Q: The target is a nucleotidyltransferase domain-containing protein from Chitinophaga: MIDSFIDTITNRLIQRYDPDKIYLFGSYAKGVQTSKSDIDILVIKHSDLPKHLRGLDIRRTFYSSVTRVDCLFYTPEEVANELRTPHSFIAVILRSGKILYEKKL

The starting minibinder is: MSERRRRIEEYFARSGMAIFIDMFFRKLRRKLEDAGIPSEKIDDAFLEKYIEVLIKNGKLHPLFSMSAEELKKALGLQ

Backbone model:
């Protein structure tokens, strides 16, 4: 059930954004989730939009579910910049997360 | 605005995370509720106190992956 929902989220994100990578992070990636835990997703894709405007359309489709989905949208350059800083939020996500999708080059 | 709230906002701004401050507060609230803290106890002042504890002990970014037990330990709760 929850794995099927995560697959659905992943496929919608792939279809809508053609991302480079999608990571699962937080409690679901670490296996310490409860029935009340959010699903935390990082989407990596080039965008000319400011961070706060990325993914607004698809976030609204997730608000009707019983399980809340938090999606973060970062560009590859933003990720690379964050990885230069020890203990950055993105570095923690990549260290503790699991890849859900990676686009082949 | 309280002095504590101001310090928290400055930390998020310096860290480039000003737009995520509400997300971190919501995440902490949900994790505290999941850990058994009564919702009526978790007001804005409570959240500000414990966000600042996480900032000071270097555990803010790992918040998203903490279990209830890890959270209680990080916050010094029973």
């Amino acid at each position: 059930m929850i794995d099927s929902f995560i697959d659905t989220i992943t496929n919608r994100l792939i279809q809508r954004y053609d991302p480079d990578k999608i990571y699962l992070f937080g409690s679901y990636a670490k296996g310490v989730q409860t029935s009340k835990s959010d699903i935390d997703i990082l989407v990596i894709k080039h965008s000319d939009l400011p961070k706060h405007l990325r993914g607004l359309d698809i976030r609204r489709t997730f608000y009707s579910s019983v399980t809340r989905v938090d999606c973060l949208f970062y560009t590859p350059e933003e990720v690379a910049n964050e990885l230069r800083t020890p203990h950055s939020f993105i570095a923690v996500i990549l260290r503790s997360g699991k890849i859900l999708y990676e686009k082949k080059l | 605005m309280s002095e504590r709230r101001r310090r928290i906002e400055e930390y998020f701004a310096r860290s480039g995370m000003a737009i995520f401050i509400d997300m971190f507060f919501r995440k902490l609230r949900r994790k505290l509720e999941d850990a058994g803290i009564p919702s009526e106890k978790i007001d804005d002042a409570f959240l500000e106190k414990y966000i600042e504890v996480l900032i000071k002990n270097g555990k803010l970014h790992p918040l998203f992956s903490m279990s209830a037990e890890e959270l209680k330990k990080a916050l010094g709760l029973q």

Where do they meet?

A: Binder helices 2 and 4 cover the target's hydrophobic Phe25, Leu72 and Phe89, beside its acidic Asp38, Asp40 and Asp70. Every structure and binding outcome here is computed, not measured.

Q: What does p.Phe20His do in binder helix 2?

A: Phe20 rests against target Leu72 and Tyr74. The variant comes out ahead in the prediction and becomes the working design. His20 hydrogen-bonds to Tyr74 and meets target Phe89, so a polar ring probably suits this spot.

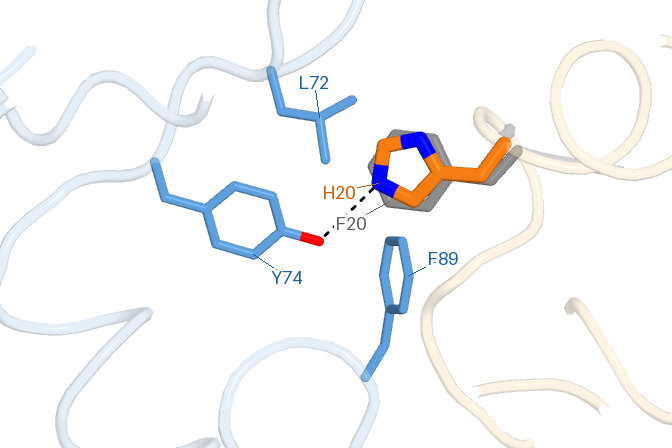
p.Phe20His near target Leu72, Tyr74 and Phe89, with the old side chain gray, the new orange and target residues blue. Here and below, any dashes link polar atoms that lie close in one sampled model; some don't hold up in repeat predictions, and the text doesn't count them.

Q: And p.Ser65Ala, in helix 4?

A: Ser65 touches target Gly26 and Lys30, with a backbone hydrogen bond to Lys30. The edit is predicted to diminish binding and is dropped. Alanine keeps the packing but loses that bond, a possible cause.

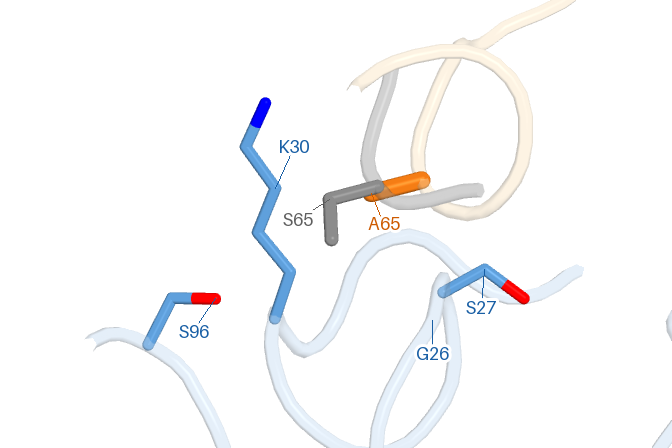
p.Ser65Ala near target Gly26, Ser27 and Lys30.

Q: What about neighboring p.Phe64Val?

A: Phe64 lies against target Phe25, Asp40 and Phe89, its backbone bonded to target Ser27. The edit is predicted to stabilize the complex and is kept. Valine retains both aromatic partners while leaving Asp40, and binder Arg26 gains a salt bridge to target Asp38. Less bulk may fit better beside the acids.

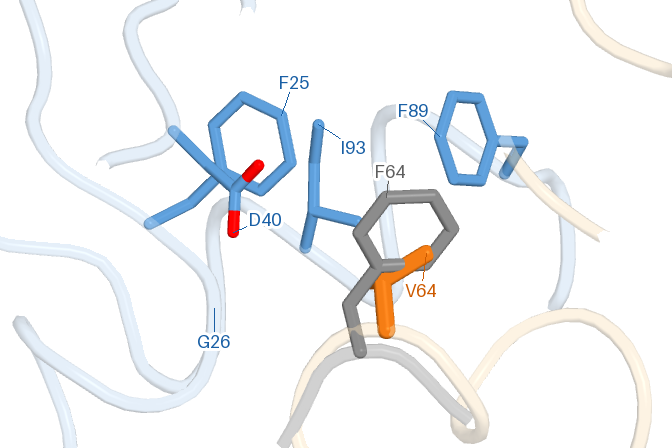
p.Phe64Val near target Phe25, Asp40 and Phe89.

Q: How does p.Pro62Glu fare?

A: Pro62, in helix 4, leans on target Val92. Predicted binding is about unchanged, so proline stays. Glutamate only grazes target Val92 and Arg95, suggesting a peripheral position.

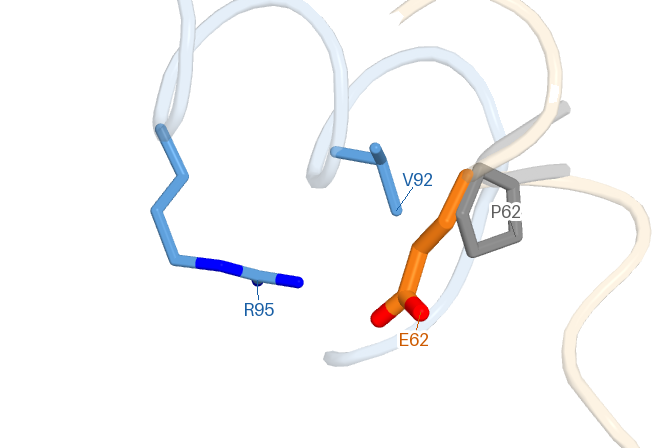
p.Pro62Glu near target Val92 and Arg95.

Q: Suppose p.Ile19Ala, p.Lys27Arg and p.His61Phe come together?

A: In helix 2, Ile19 touches target Lys51, and Lys27 bridges the target's acidic cluster. His61, in helix 4, contacts target Ser88, Phe89 and Val92 and hydrogen-bonds to the backbone of His87 and Phe89. This variant comes out behind in the prediction and is set aside. Ala19 and Arg27 keep their partners, while Phe61 loses the hydrogen bonds and Val92. No single edit can be blamed.

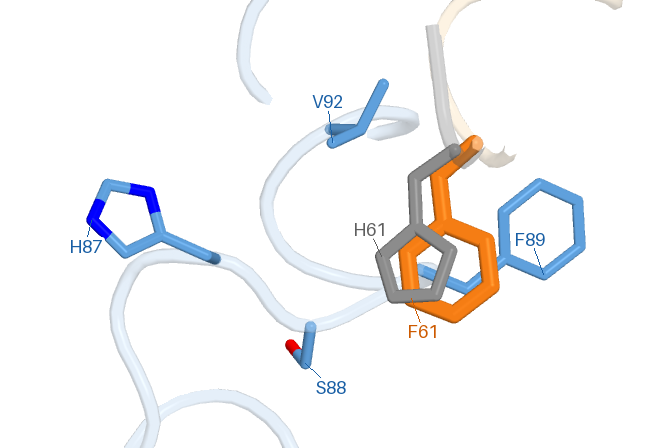
p.His61Phe near target His87, Ser88, Phe89 and Val92.

Q: And p.His61Lys alone?

A: It replaces that same ring beside target Phe89. It is predicted to destabilize the complex severely, with no reliable placement of the binder. A flexible, charged chain may cover this largely nonpolar patch poorly.

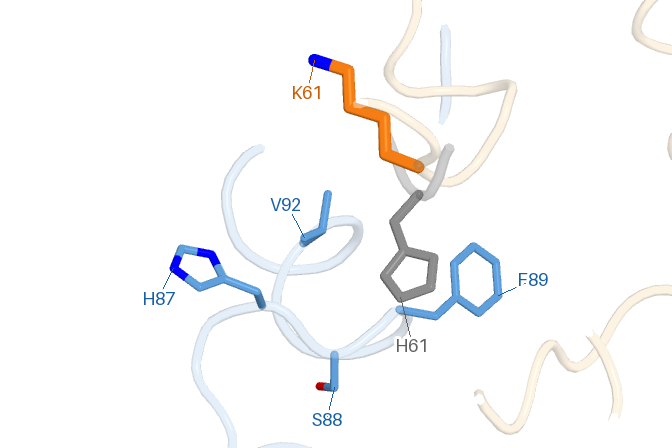
p.His61Lys overlaid on the working design's pose, near target Ser88, Phe89 and Val92.

Q: What happens with p.Ser15Arg, p.His61Phe and p.Ser65Ala?

A: Ser15, in helix 1, has no steady partner; His61 and Ser65 hold the contacts already described. The combination is predicted to boost binding, and all of it carries forward. Arg15 brushes target Glu82, Phe61 covers target Ser88, Phe89 and Val92, and Ala65 remains against target Gly26 and Lys30. Binder Gly16 gains a backbone hydrogen bond to target Lys51. Both helix 4 edits appeared in earlier setbacks, so context may matter, and credit cannot be divided.

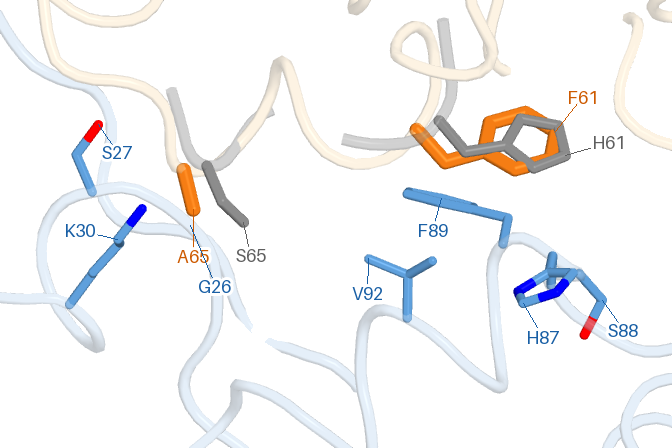
p.His61Phe and p.Ser65Ala near target Gly26, Lys30, Phe89 and Val92.

Q: What does p.Arg26Tyr change?

A: Arg26, in helix 2, forms salt bridges with target Asp38 and Asp70, despite lying against the like-charged target Arg68. The variant comes out far behind in the prediction and is rejected. No dependable binding geometry emerges, plausibly because tyrosine cannot supply the charge.

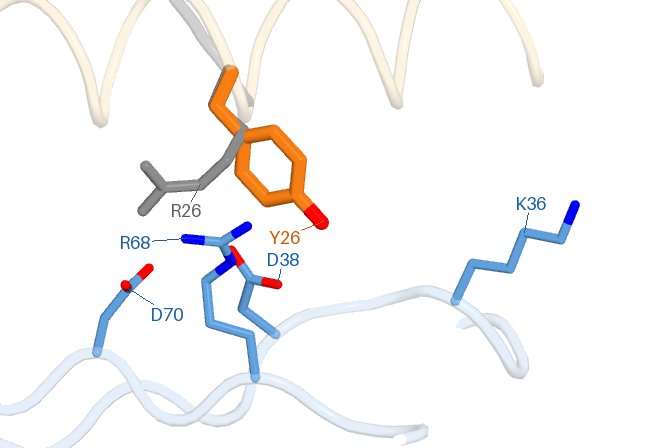
p.Arg26Tyr overlaid on the working design's pose, near target Asp38, Arg68 and Asp70.

Q: And p.Arg30Leu, one turn along?

A: Arg30 pairs with target Asp38 and bonds to the backbone of target Lys36, also near Arg68. The prediction comes out roughly level, and arginine remains. Leucine scarcely reaches Lys36 or Asp38; perhaps reduced repulsion offsets the lost bonds.

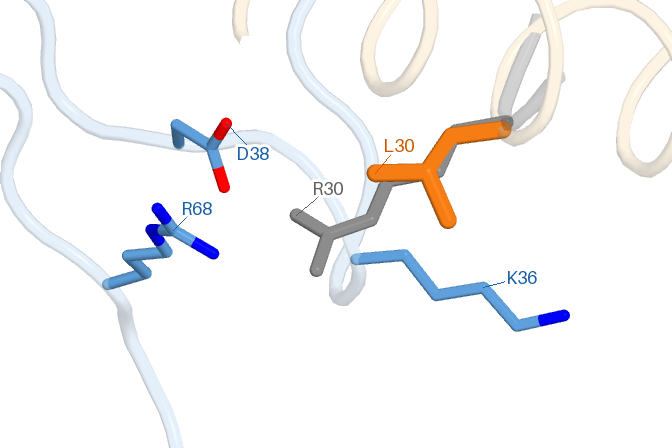
p.Arg30Leu near target Lys36, Asp38 and Arg68.

Q: How about p.Phe24Val, p.Asp34Asn and p.Ala65Met?

A: In helix 2, Phe24 meets target Phe89 and Asp34 skims target Thr34; Ala65 sits against target Gly26 and Lys30. Together the edits are predicted to diminish binding sharply, and none is kept. Val24 loses steady contact, and Asn34 still skims Thr34. Met65 additionally reaches target Phe25 and Ser96, but binder Val64 and Lys31 lose their bonds to target Ser27. Lost aromatic packing or crowding could be responsible.

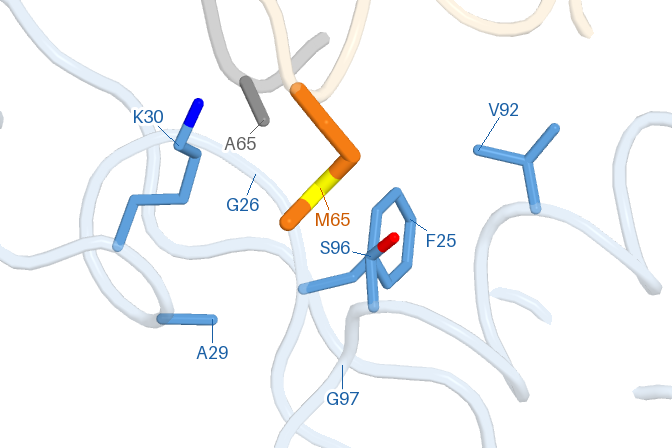
p.Ala65Met near target Phe25, Gly26, Lys30 and Ser96.

Q: What comes of p.Lys31Phe?

A: Lys31, in helix 2, hydrogen-bonds to target Ser27. A large destabilization of the complex is predicted, so lysine stays. The binder's position becomes uncertain. Phenylalanine's ring cannot make that bond, though this alone may not explain so large an effect.

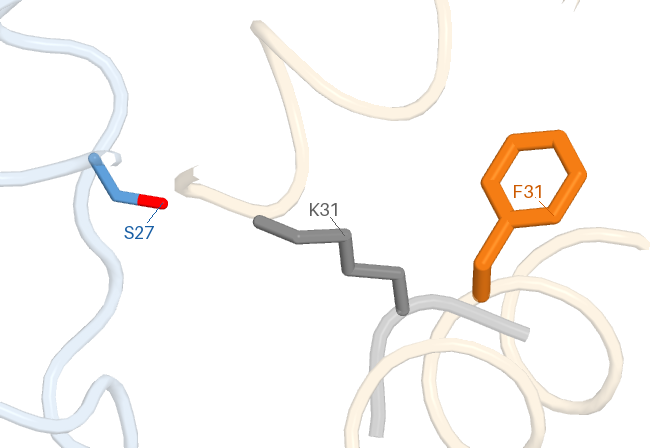
p.Lys31Phe overlaid on the working design's pose, near target Ser27.

Q: And p.Glu70Leu, in helix 5?

A: Binder Glu70 forms a salt bridge with target Lys30. Predicted binding is greatly diminished, and the edit is discarded. No convincing arrangement is found, suggesting that this charge pair helps anchor the binder.

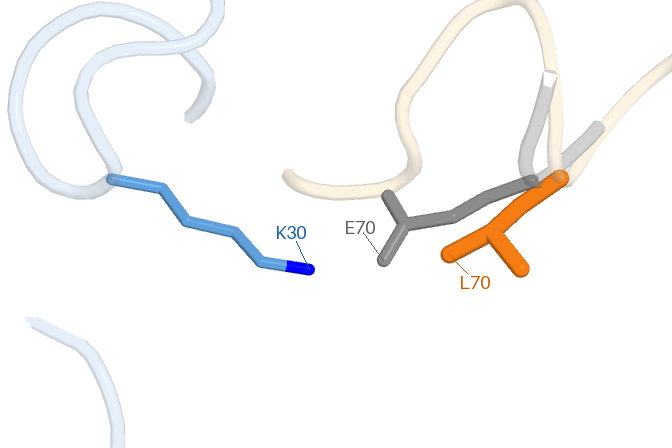
p.Glu70Leu overlaid on the working design's pose, near target Lys30.

Q: What if p.Arg26Glu, p.Lys27Met and p.Lys31Arg are combined?

A: Arg26 and Lys27 engage the target's aspartates, and Lys31 its Ser27. The prediction puts this variant far behind, and it goes no further. Its docking is unreliable. Reversing one positive charge and removing another beside those acids is a likely cause, though no edit is isolated.

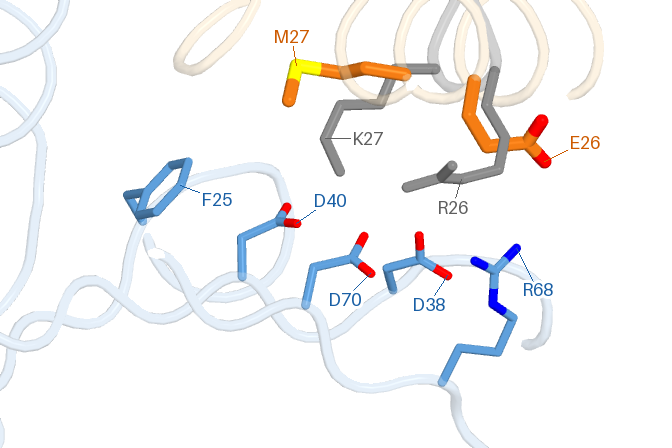
p.Arg26Glu and p.Lys27Met near target Asp38, Asp40, Arg68 and Asp70.

Q: How does p.Val64Glu turn out?

A: Val64 now nestles against target Phe25, Gly26 and Phe89, its backbone bonded to target Ser27. The edit is predicted to destabilize the complex strongly, so valine stays. Glutamate keeps only Gly26 and approaches target Asp40, while binder Glu70 loses its salt bridge. Repulsion and lost hydrophobic contact probably both contribute.

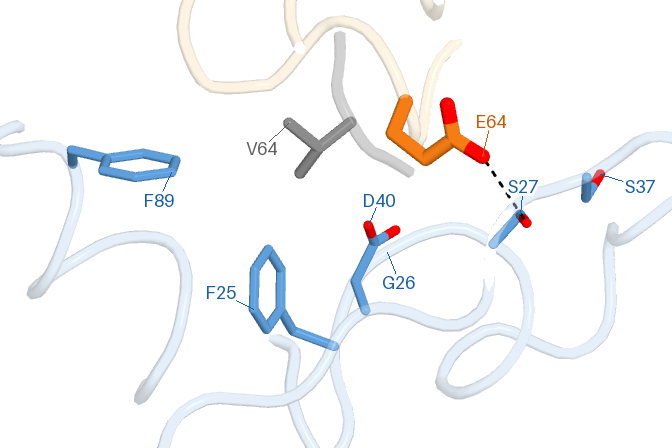
p.Val64Glu near target Phe25, Gly26, Asp40 and Phe89.

Q: And p.Met23Lys with p.Val64Tyr and p.Ala65Ile?

A: Met23, in helix 2, touches target Asp70 and Phe89; Val64 and Ala65 flank target Gly26. These edits come out far behind in the prediction and are dropped. Lys23 pairs with Asp70, but binder Lys27 loses that partner. Tyr64 presses on target Asp40 as Phe64 did, Ile65 reaches target Ser96, and both leave Gly26. Bulk or competing salt bridges may be at fault.

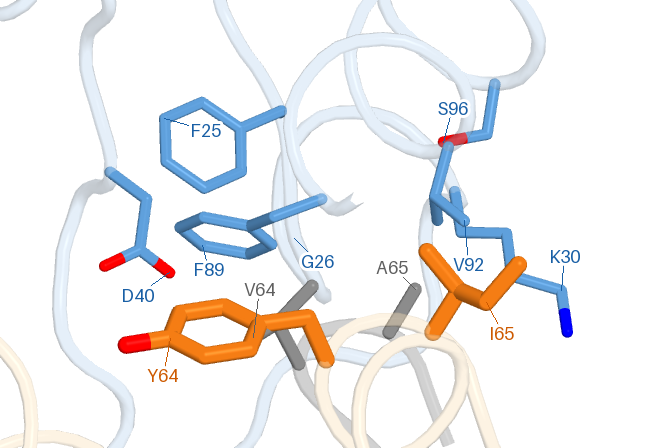
p.Val64Tyr and p.Ala65Ile near target Phe25, Gly26, Lys30 and Asp40.

Q: What about p.Ile19Ser, p.Asn57Lys and p.Pro62Glu?

A: Ile19 contacts target Lys51 and His52, Asn57 in helix 3 has no steady partner, and Pro62 now just grazes target Val92. The set is predicted to boost binding and is adopted. Ser19 keeps only His52, while positions 57 and 62 remain largely uninvolved. Binder Met23 gains target Leu72, but it and Val64 lose target Phe89. These contacts don't explain the gain.

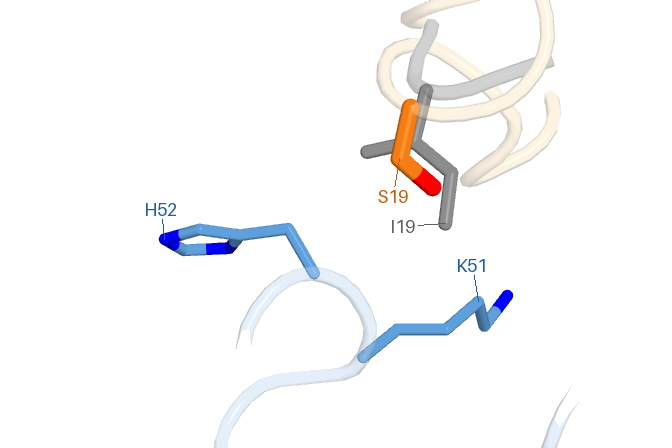
p.Ile19Ser near target Lys51 and His52.

Q: Which design is best overall?

A: That one, which comes out far ahead of the start in the prediction, with a confidently modelled interface: MSERRRRIEEYFARRGMASHIDMFFRKLRRKLEDAGIPSEKIDDAFLEKYIEVLIKKGKLFELVAMSAEELKKALGLQ

It carries p.Ser15Arg, p.Ile19Ser, p.Phe20His, p.Asn57Lys, p.His61Phe, p.Pro62Glu, p.Phe64Val and p.Ser65Ala.

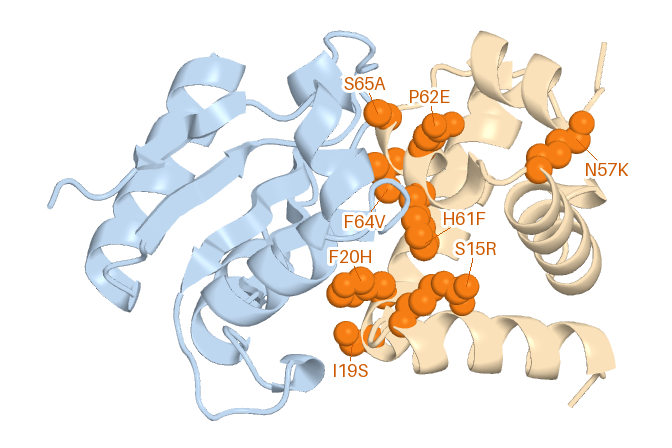
The final complex, with the target pale blue, the binder pale orange and changed side chains as orange spheres.

Q: So what does this target want from a binder?

A: The predictions favor positive charges at binder positions 26 and 27 facing the target's aspartates, Glu70 opposite target Lys30, and Lys31 bonding to target Ser27. They favor histidine at 20 beside target Tyr74, and retain rings at 24 and 61 around target Phe89. Position 64 does best small and hydrophobic. Position 65 also stays small, although alanine advances only alongside other edits. Positions 30 and 62 appear tolerant.

The predictions argue against removing the charge at 26 or 70, and against phenylalanine at 31, lysine at 61 or an acid at 64. Bulk at 64 and 65 also looks unfavorable, though the evidence at 65 comes only from combined edits.